The binder covers a surface of Ectobacillus competence protein ComK made mostly of loops, with some strand alongside. It is a 93-residue minibinder that lays its second and third helices against this surface. The structures and effects described here are all model predictions, and none has been checked by experiment.

Target sequence: MKLTEYQICEYTIAFLPYAHPLYQTKILDTRGVFYSERTCKQLLDDACIRTGASYQGKREAIKRLLHIQRNLPIPLCWKRNICPIPSTSPNKWDCIWYCYAHVREVQAHGKKTLLRFTNGEELLLDCSPYYTKQQLQRAARILTHFQLCST

Starting binder: RRSALEALIPHLKFAFSEFKAIVNSILAKYPDSDELRDDYSRFQEAVEPKLKLLDDMAAAGEELSEEELRKIAKYFFRNLVKYLAYMREYIRQ

Folding the sequences together gives this model.
Amino acid sequence: MKLTEYQICEYTIAFLPYAHPLYQTKILDTRGVFYSERTCKQLLDDACIRTGASYQGKREAIKRLLHIQRNLPIPLCWKRNICPIPSTSPNKWDCIWYCYAHVREVQAHGKKTLLRFTNGEELLLDCSPYYTKQQLQRAARILTHFQLCST
Amino acid sequence: RRSALEALIPHLKFAFSEFKAIVNSILAKYPDSDELRDDYSRFQEAVEPKLKLLDDMAAAGEELSEEELRKIAKYFFRNLVKYLAYMREYIRQ
Repeated sequence: MKLTEYQICEYTIAFLPYAHPLYQTKILDTRGVFYSERTCKQLLDDACIRTGASYQGKREAIKRLLHIQRNLPIPLCWKRNICPIPSTSPNKWDCIWYCYAHVREVQAHGKKTLLRFTNGEELLLDCSPYYTKQQLQRAARILTHFQLCST
Repeated sequence: RRSALEALIPHLKFAFSEFKAIVNSILAKYPDSDELRDDYSRFQEAVEPKLKLLDDMAAAGEELSEEELRKIAKYFFRNLVKYLAYMREYIRQ
């Protein structure tokens, strides 16, 4: 099939808006860099649907189960620790999604965050290191919850 | 002879100009919101490279299919409309 059919998977490191007239999303993957004509939310919703619920359905379930209200990490597979985390509101035009399993280091860069991934790639997030660490803790709690319930 | 891409670009630039006029009219009503102005400035900086790339592609003589041109226009207008929707929702709060 073609490049426009990228699917979020265990190799997905991050996906973010891309300043290109056709390609809307840039994807960092352990296998290389990919580009998609789908938006970040479209890629995420496609991945959610493959697990049996829409993005909004998963979002509402996590809110009710764990009482997390905003900017929820979205678990796609707790067995493989696939859990994208938004850097800000998912409705913002500049929201970056980074995947829990691939984050190695959270480093302060002024008031912003430099994320370092296990493959050596880096992303600068327009949010505090404290907020970023909170989001990683939220993702860990979500994944752990479902892992314990499945045992 | 003028390509379909060269014909499209002025329409996108005009739409962006009209978009900017709309946003500036909205911002004039909220003179104290530095956060909103900063966000808008960064959004403009994200859109302008898209138009620059289109100019460069046209100058290089790149041939784009009718479907690709339709998608480029569709995604460009959608991004502007979504930003306006976001801005109106932000203000409502």

One target patch includes Ala19, His20, Pro21, Leu22, Gln24 and Glu37, and another comprises Lys92, Trp93 and Asp94. Every substitution is in the binder and is made on the current lead, initially the starting sequence. A design is carried forward only if it improves on that lead.

Problem: What happens with R42G/F43M/Y75I?

Solution: The design is predicted to diminish binding sharply, and it has no reliable pose. In the lead's second helix, Arg42 and Phe43 rest against target Trp93, with Arg42 also pairing with Asp94. In the third helix, Tyr75 hydrogen-bonds to target Glu37. Both patches are disturbed at once, so no single substitution can be blamed.

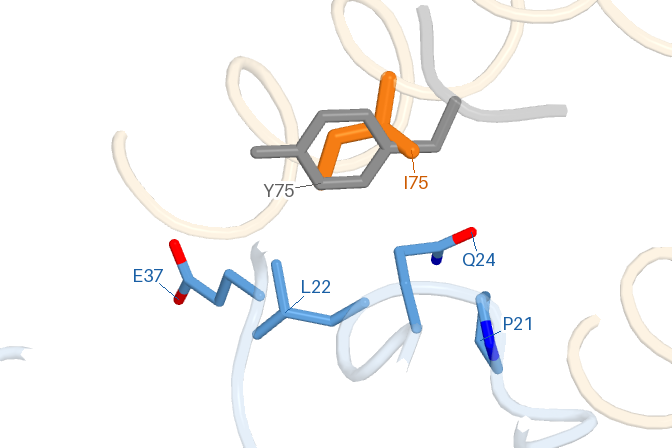
Y75I near target Pro21, Leu22, Gln24 and Glu37, with the old side chain gray, the new one orange and target residues blue. Dashes in these pictures mark polar contacts in a single prediction; some don't hold up in repeat predictions, and the text doesn't count them.

Problem: How does K50R/R78Y/Y86F fare?

Solution: It is predicted to diminish binding. Binder Arg50 keeps lysine's packing on target Ala19 and His20 and adds hydrogen bonds to the backbone of Tyr18 and His20. However, binder Phe86 lacks the hydroxyl that bonded to target Lys92, and Tyr78 gives up arginine's faint contact with target Gln42. New hydrogen bonds do not guarantee a net gain.

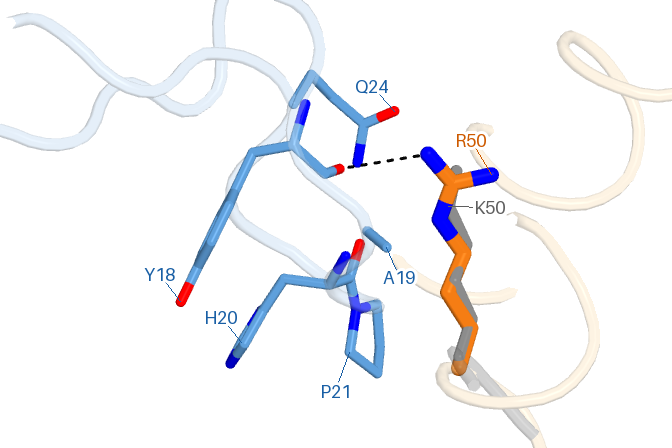
K50R beside target Tyr18, Ala19, His20 and Pro21.

Problem: What should we expect from I72A/Y75N/V81D?

Solution: A steep drop in binding is predicted. Binder Ala72 still meets target Pro21 but cannot reach Leu22. Asn75 bonds to the target's Pro21 backbone and retains Gln24, while losing Leu22 and Glu37. Binder Lys71 also leaves Leu22, though Glu68 now meets it, and Asn79 loses its bond to target Gln24. Position 81 has no lasting target contact either way. Thinner packing around Leu22 may contribute.

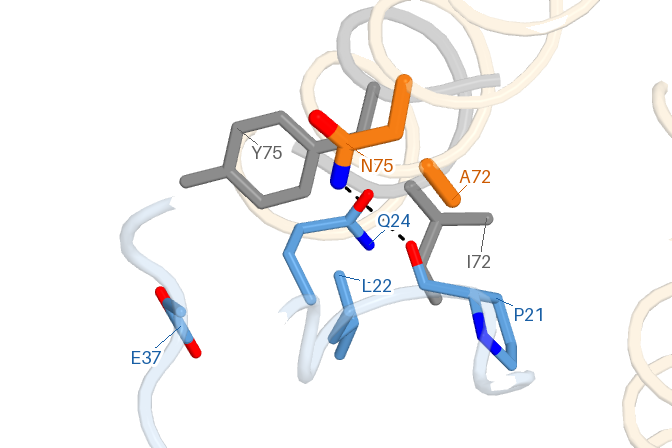
Y75N and I72A near target Pro21, Leu22, Gln24 and Glu37.

Problem: Where does D39S/E68D/I72K take the design?

Solution: These substitutions are predicted to diminish binding severely, leaving the pose uncertain. In the lead, Asp39 on the second helix forms a salt bridge with target Lys92 and a hydrogen bond to Trp93. Serine removes that charge, while binder Lys72 puts a charge where isoleucine covered the target's nonpolar Pro21 and Leu22. Either could be costly, whereas binder Glu68 only grazed Leu22.

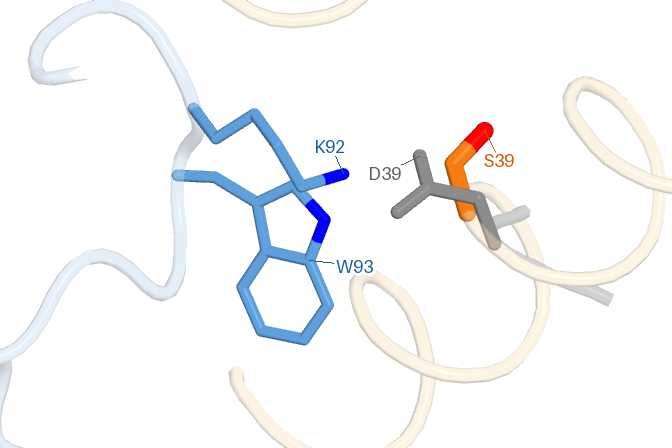
D39S laid onto the earlier design's pose, near target Lys92 and Trp93.

Problem: What does R42Y/L54F/Y83L do?

Solution: Predicted binding falls greatly, and no dependable pose emerges. Binder Arg42 and Tyr83 had both leaned on target Trp93, and Leu54 on target Pro21. The replacements can all make nonpolar contacts, but their different shapes may fit poorly, and their effects cannot be separated.

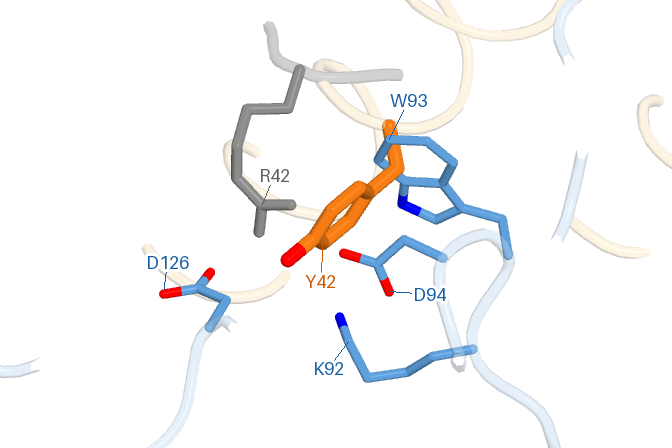
R42Y laid onto the earlier design's pose, near target Lys92, Trp93, Asp94 and Asp126.

Problem: And D39Y by itself?

Solution: This one substitution is predicted to diminish binding drastically, with no trustworthy pose. Tyrosine cannot reproduce aspartate's salt bridge to target Lys92, and its ring may crowd Trp93. The site appears to favor a small acidic side chain, even with the target's like-charged Asp94 nearby.

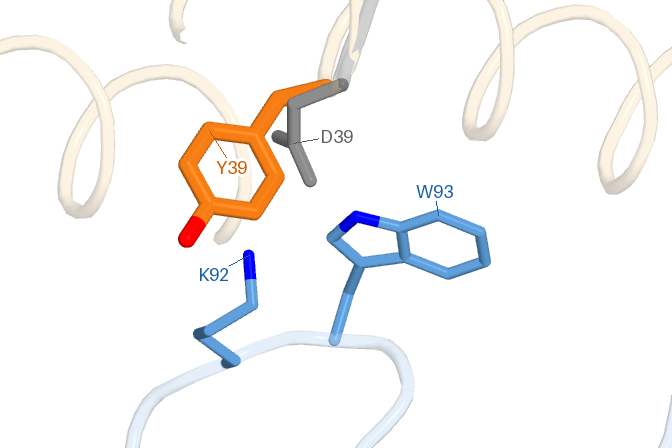
D39Y laid onto the earlier design's pose, near target Lys92 and Trp93.

Problem: What follows from D39I/K71L/Y75A?

Solution: The combination is predicted to diminish binding heavily, and its placement is unresolved. It removes the binder groups that formed salt bridges to target Lys92 and Glu37, along with the ring that spanned Leu22, Gln24 and Glu37. Nonpolar replacements presumably leave those target charges poorly partnered.

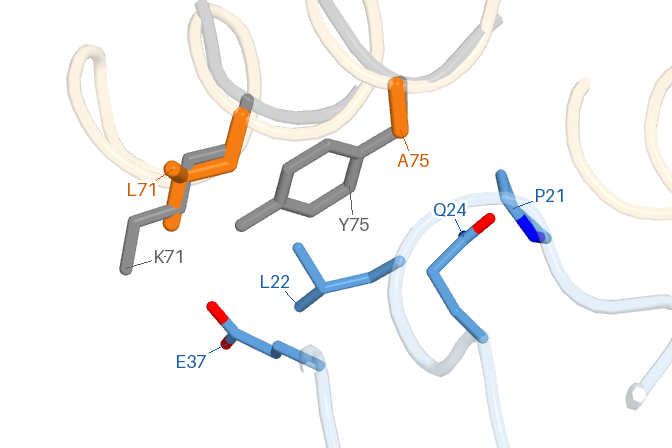
Y75A and K71L laid onto the earlier design's pose, near target Pro21, Leu22, Gln24 and Glu37.

Problem: What is the effect of K50V?

Solution: K50V is predicted to boost binding, and this design becomes the current lead. On the second helix, lysine lay against target Ala19 and His20 without forming a salt bridge. Valine keeps both contacts and adds Pro21. A compact, nonpolar side chain seems to suit this loop better than a long, charged one.

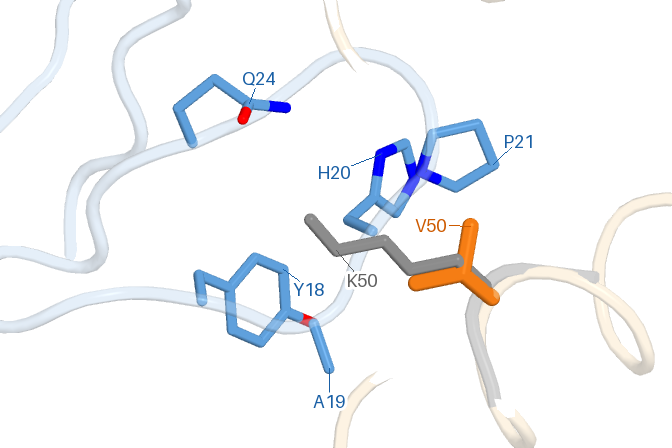
K50V beside target Ala19, His20 and Pro21.

Problem: How does Y75F compare with the current lead?

Solution: Removing this hydroxyl is predicted to diminish binding. The binder's phenylalanine ring lies against target Leu22, Gln24 and Glu37, but it cannot hydrogen-bond to Glu37. With packing preserved and nothing else substituted, that lost bond is the likely cause.

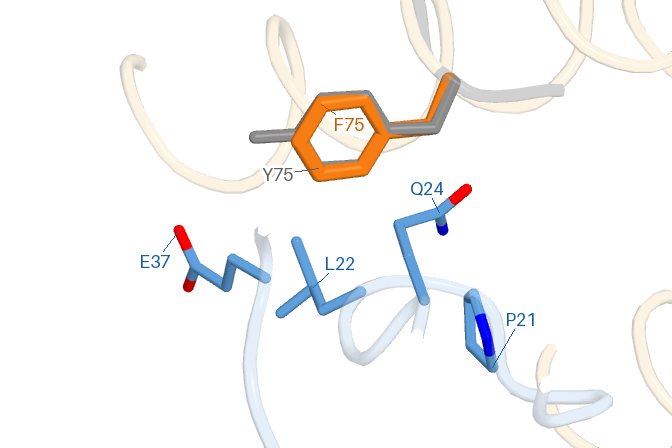
Y75F near target Pro21, Leu22, Gln24 and Glu37.

Problem: What comes of A46S/Y75N/Y83R?

Solution: Together they are predicted to diminish binding. Binder Ser46 and Arg83 maintain contact with target Trp93, though both are more polar than before. Asn75 again trades target Leu22 and Glu37 for a bond to the Pro21 backbone, and binder Arg78 gains a bond to target Gln24. The new bonds apparently do not cover the losses.

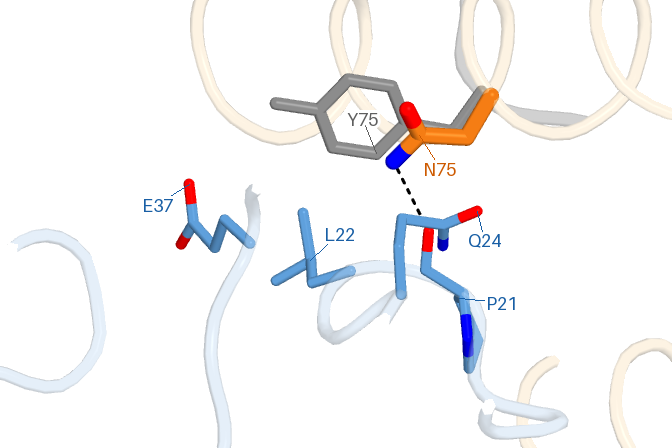
Y75N beside target Pro21, Leu22, Gln24 and Glu37.

Problem: What about P49T/L53I/K82D?

Solution: This design is predicted to boost binding and takes over as the current lead, retaining Val50. Binder Thr49 reaches target Ala19, where proline had no stable contact, and Ile53 preserves leucine's packing on target His20 and Pro21. Position 82 has no persistent target contact, while binder Tyr75 adds packing on Glu37. Removing a proline may also steady the second helix, but the credit belongs to the group.

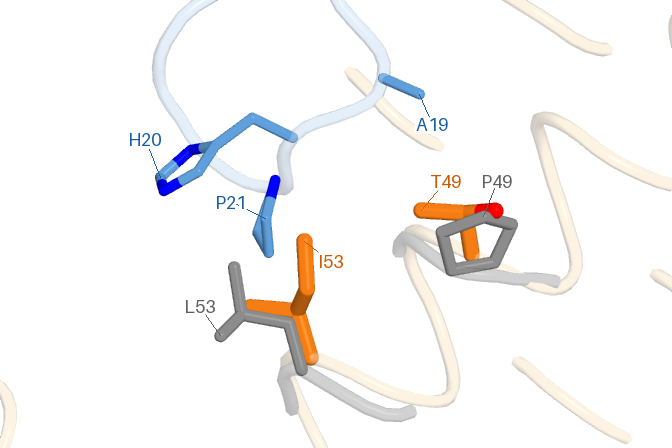
L53I and P49T against target Ala19, His20 and Pro21.

Problem: Which way does F43Y/V50N/Y75L move binding?

Solution: The trio is predicted to diminish it. Binder Tyr43 stays on target Trp93, and Asn50 keeps valine's contacts while bonding to the target's His20 backbone. Binder Leu75, however, retains only Gln24, losing Leu22 and Glu37, and Asn79 no longer bonds to Gln24. The losses around position 75 are a plausible cause, though added polarity at 50 may matter too.

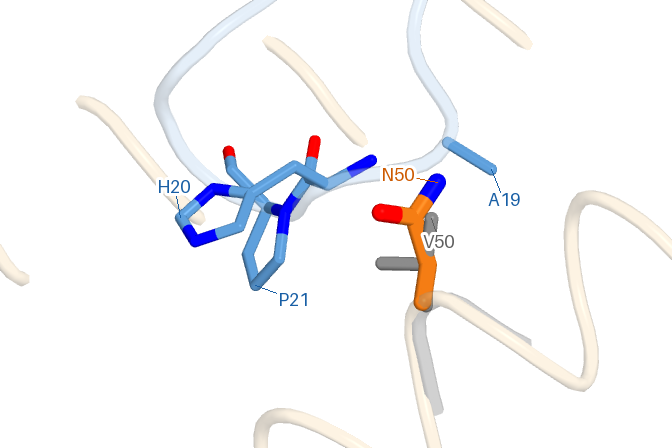
V50N beside target Ala19, His20 and Pro21.

Problem: How do we judge R42N/E67Y/Y75Q?

Solution: Here the substitutions are predicted to diminish binding. Binder Asn42 remains on target Trp93 but forfeits arginine's salt bridges to Asp94 and, in this lead, Asp126. Binder Tyr67 merely brushes target Glu37. Gln75 bonds to the Glu37 backbone but loses Leu22, suggesting that a flexible amide is an incomplete stand-in for tyrosine.

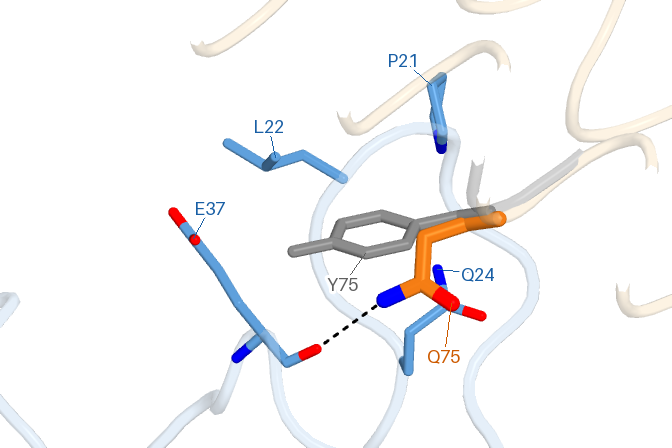
Y75Q near target Pro21, Leu22, Gln24 and Glu37.

Problem: What does F43Y do alone?

Solution: It is predicted to leave binding about the same, so the lead stays. Either ring rests on target Trp93, and the hydroxyl finds no target partner. This suggests that the setback with F43Y/V50N/Y75L came from the other substitutions.

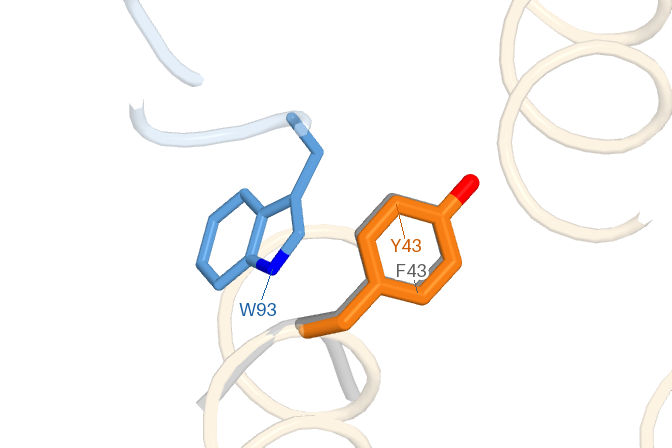
F43Y beside target Trp93.

Problem: What is the result of A46V/K71I/Y83L?

Solution: A large loss of binding is predicted. Binder Val46 adds target Ala19 to its Trp93 contact, but Leu83 hardly reaches Trp93. Ile71 keeps target Leu22 while losing the salt bridge to Glu37. Binder Tyr75 leaves both Leu22 and Glu37 and meets target Thr39, while binder Asp39 and Glu68 gain packing on Trp93 and Leu22, respectively. The interface seems to shift unfavorably.

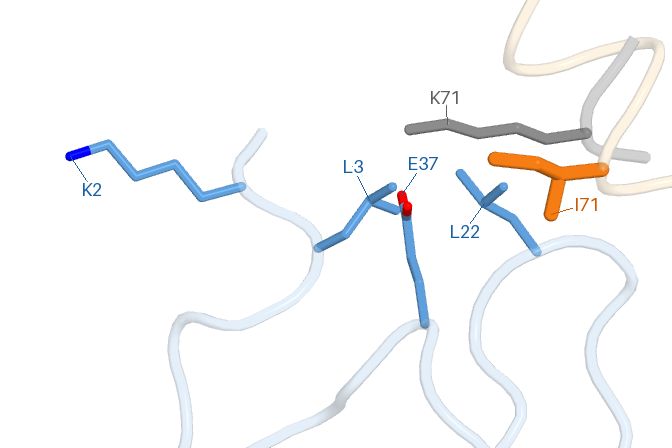
K71I with target Lys2, Leu3, Leu22 and Glu37.

Problem: How does the binder respond to R42H?

Solution: Predicted binding is essentially unchanged, and the lead keeps arginine. Histidine still lies on target Trp93 but makes no salt bridge to Asp94 or Asp126. Those bridges appear dispensable, perhaps because losing them also relieves repulsion from target Lys92.

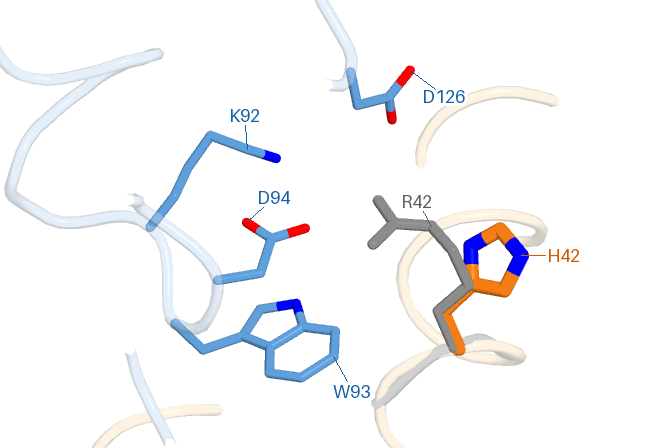
R42H near target Lys92, Trp93, Asp94 and Asp126.

Problem: What does E67R bring?

Solution: The charge reversal is predicted to have little effect on binding and is not kept. Neither side chain at this third-helix position holds a contact with the target, which probably explains the tolerance.

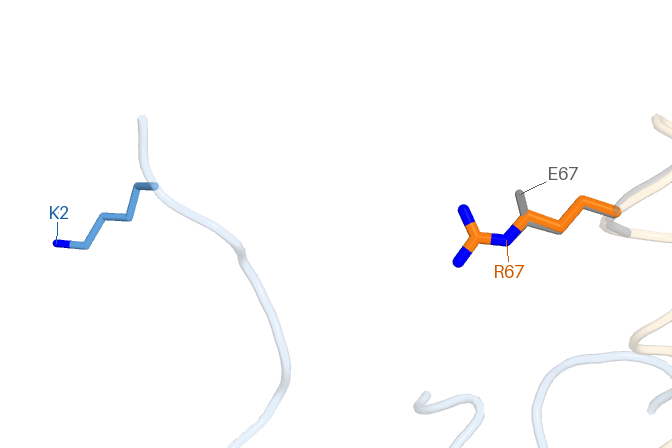
E67R with target Lys2.

Problem: What happens with E68P?

Solution: No appreciable change in binding is predicted, and the lead stands. Like glutamate, proline only skims target Leu22. It lies near the start of the binder's third helix, where proline is generally easier to accommodate than in the middle.

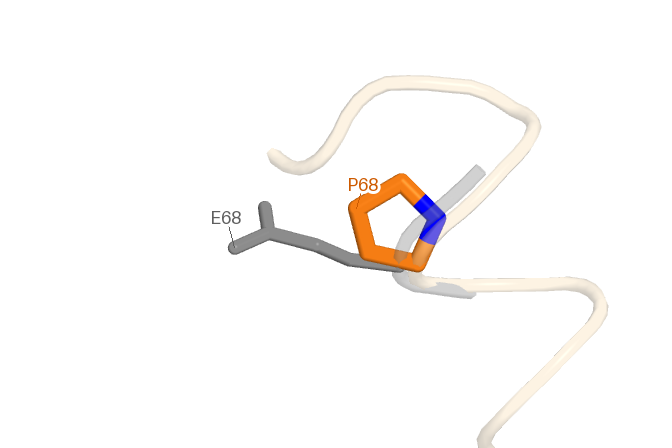
E68P, with no target residue close enough to be drawn.

The best design overall carries P49T/K50V/L53I/K82D. It is predicted to bind better than the starting binder, with a confidently modelled interface.

Final binder: RRSALEALIPHLKFAFSEFKAIVNSILAKYPDSDELRDDYSRFQEAVETVLKILDDMAAAGEELSEEELRKIAKYFFRNLVDYLAYMREYIRQ

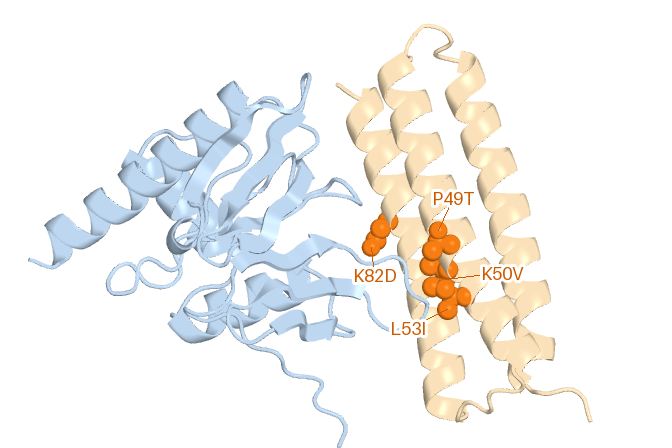
The whole final complex, with the target pale blue, the binder pale orange and side chains that differ from the start as orange spheres.

For this surface of ComK, the predictions favor a small acid at binder position 39, facing target Lys92 and Trp93, and tyrosine at 75, with its ring on Leu22 and Gln24 and its hydroxyl on Glu37. They also favor compact, nonpolar valine at 50 against the target's Ala19 to Pro21 loop, flanked in the best design by binder Thr49, Ile53 and Leu54.

Target Trp93 accepts either phenylalanine or tyrosine at binder position 43, and arginine or histidine at 42. Binder Ala46 and Tyr83 on Trp93, Lys71 paired with Glu37, and Ile72 over Pro21 and Leu22 look worth keeping, although they were only changed in combinations. Positions 67 and 68 appear permissive. The predictions argue against losing the acid at 39, replacing Tyr75 even with phenylalanine, or giving up nonpolar packing for extra backbone hydrogen bonds.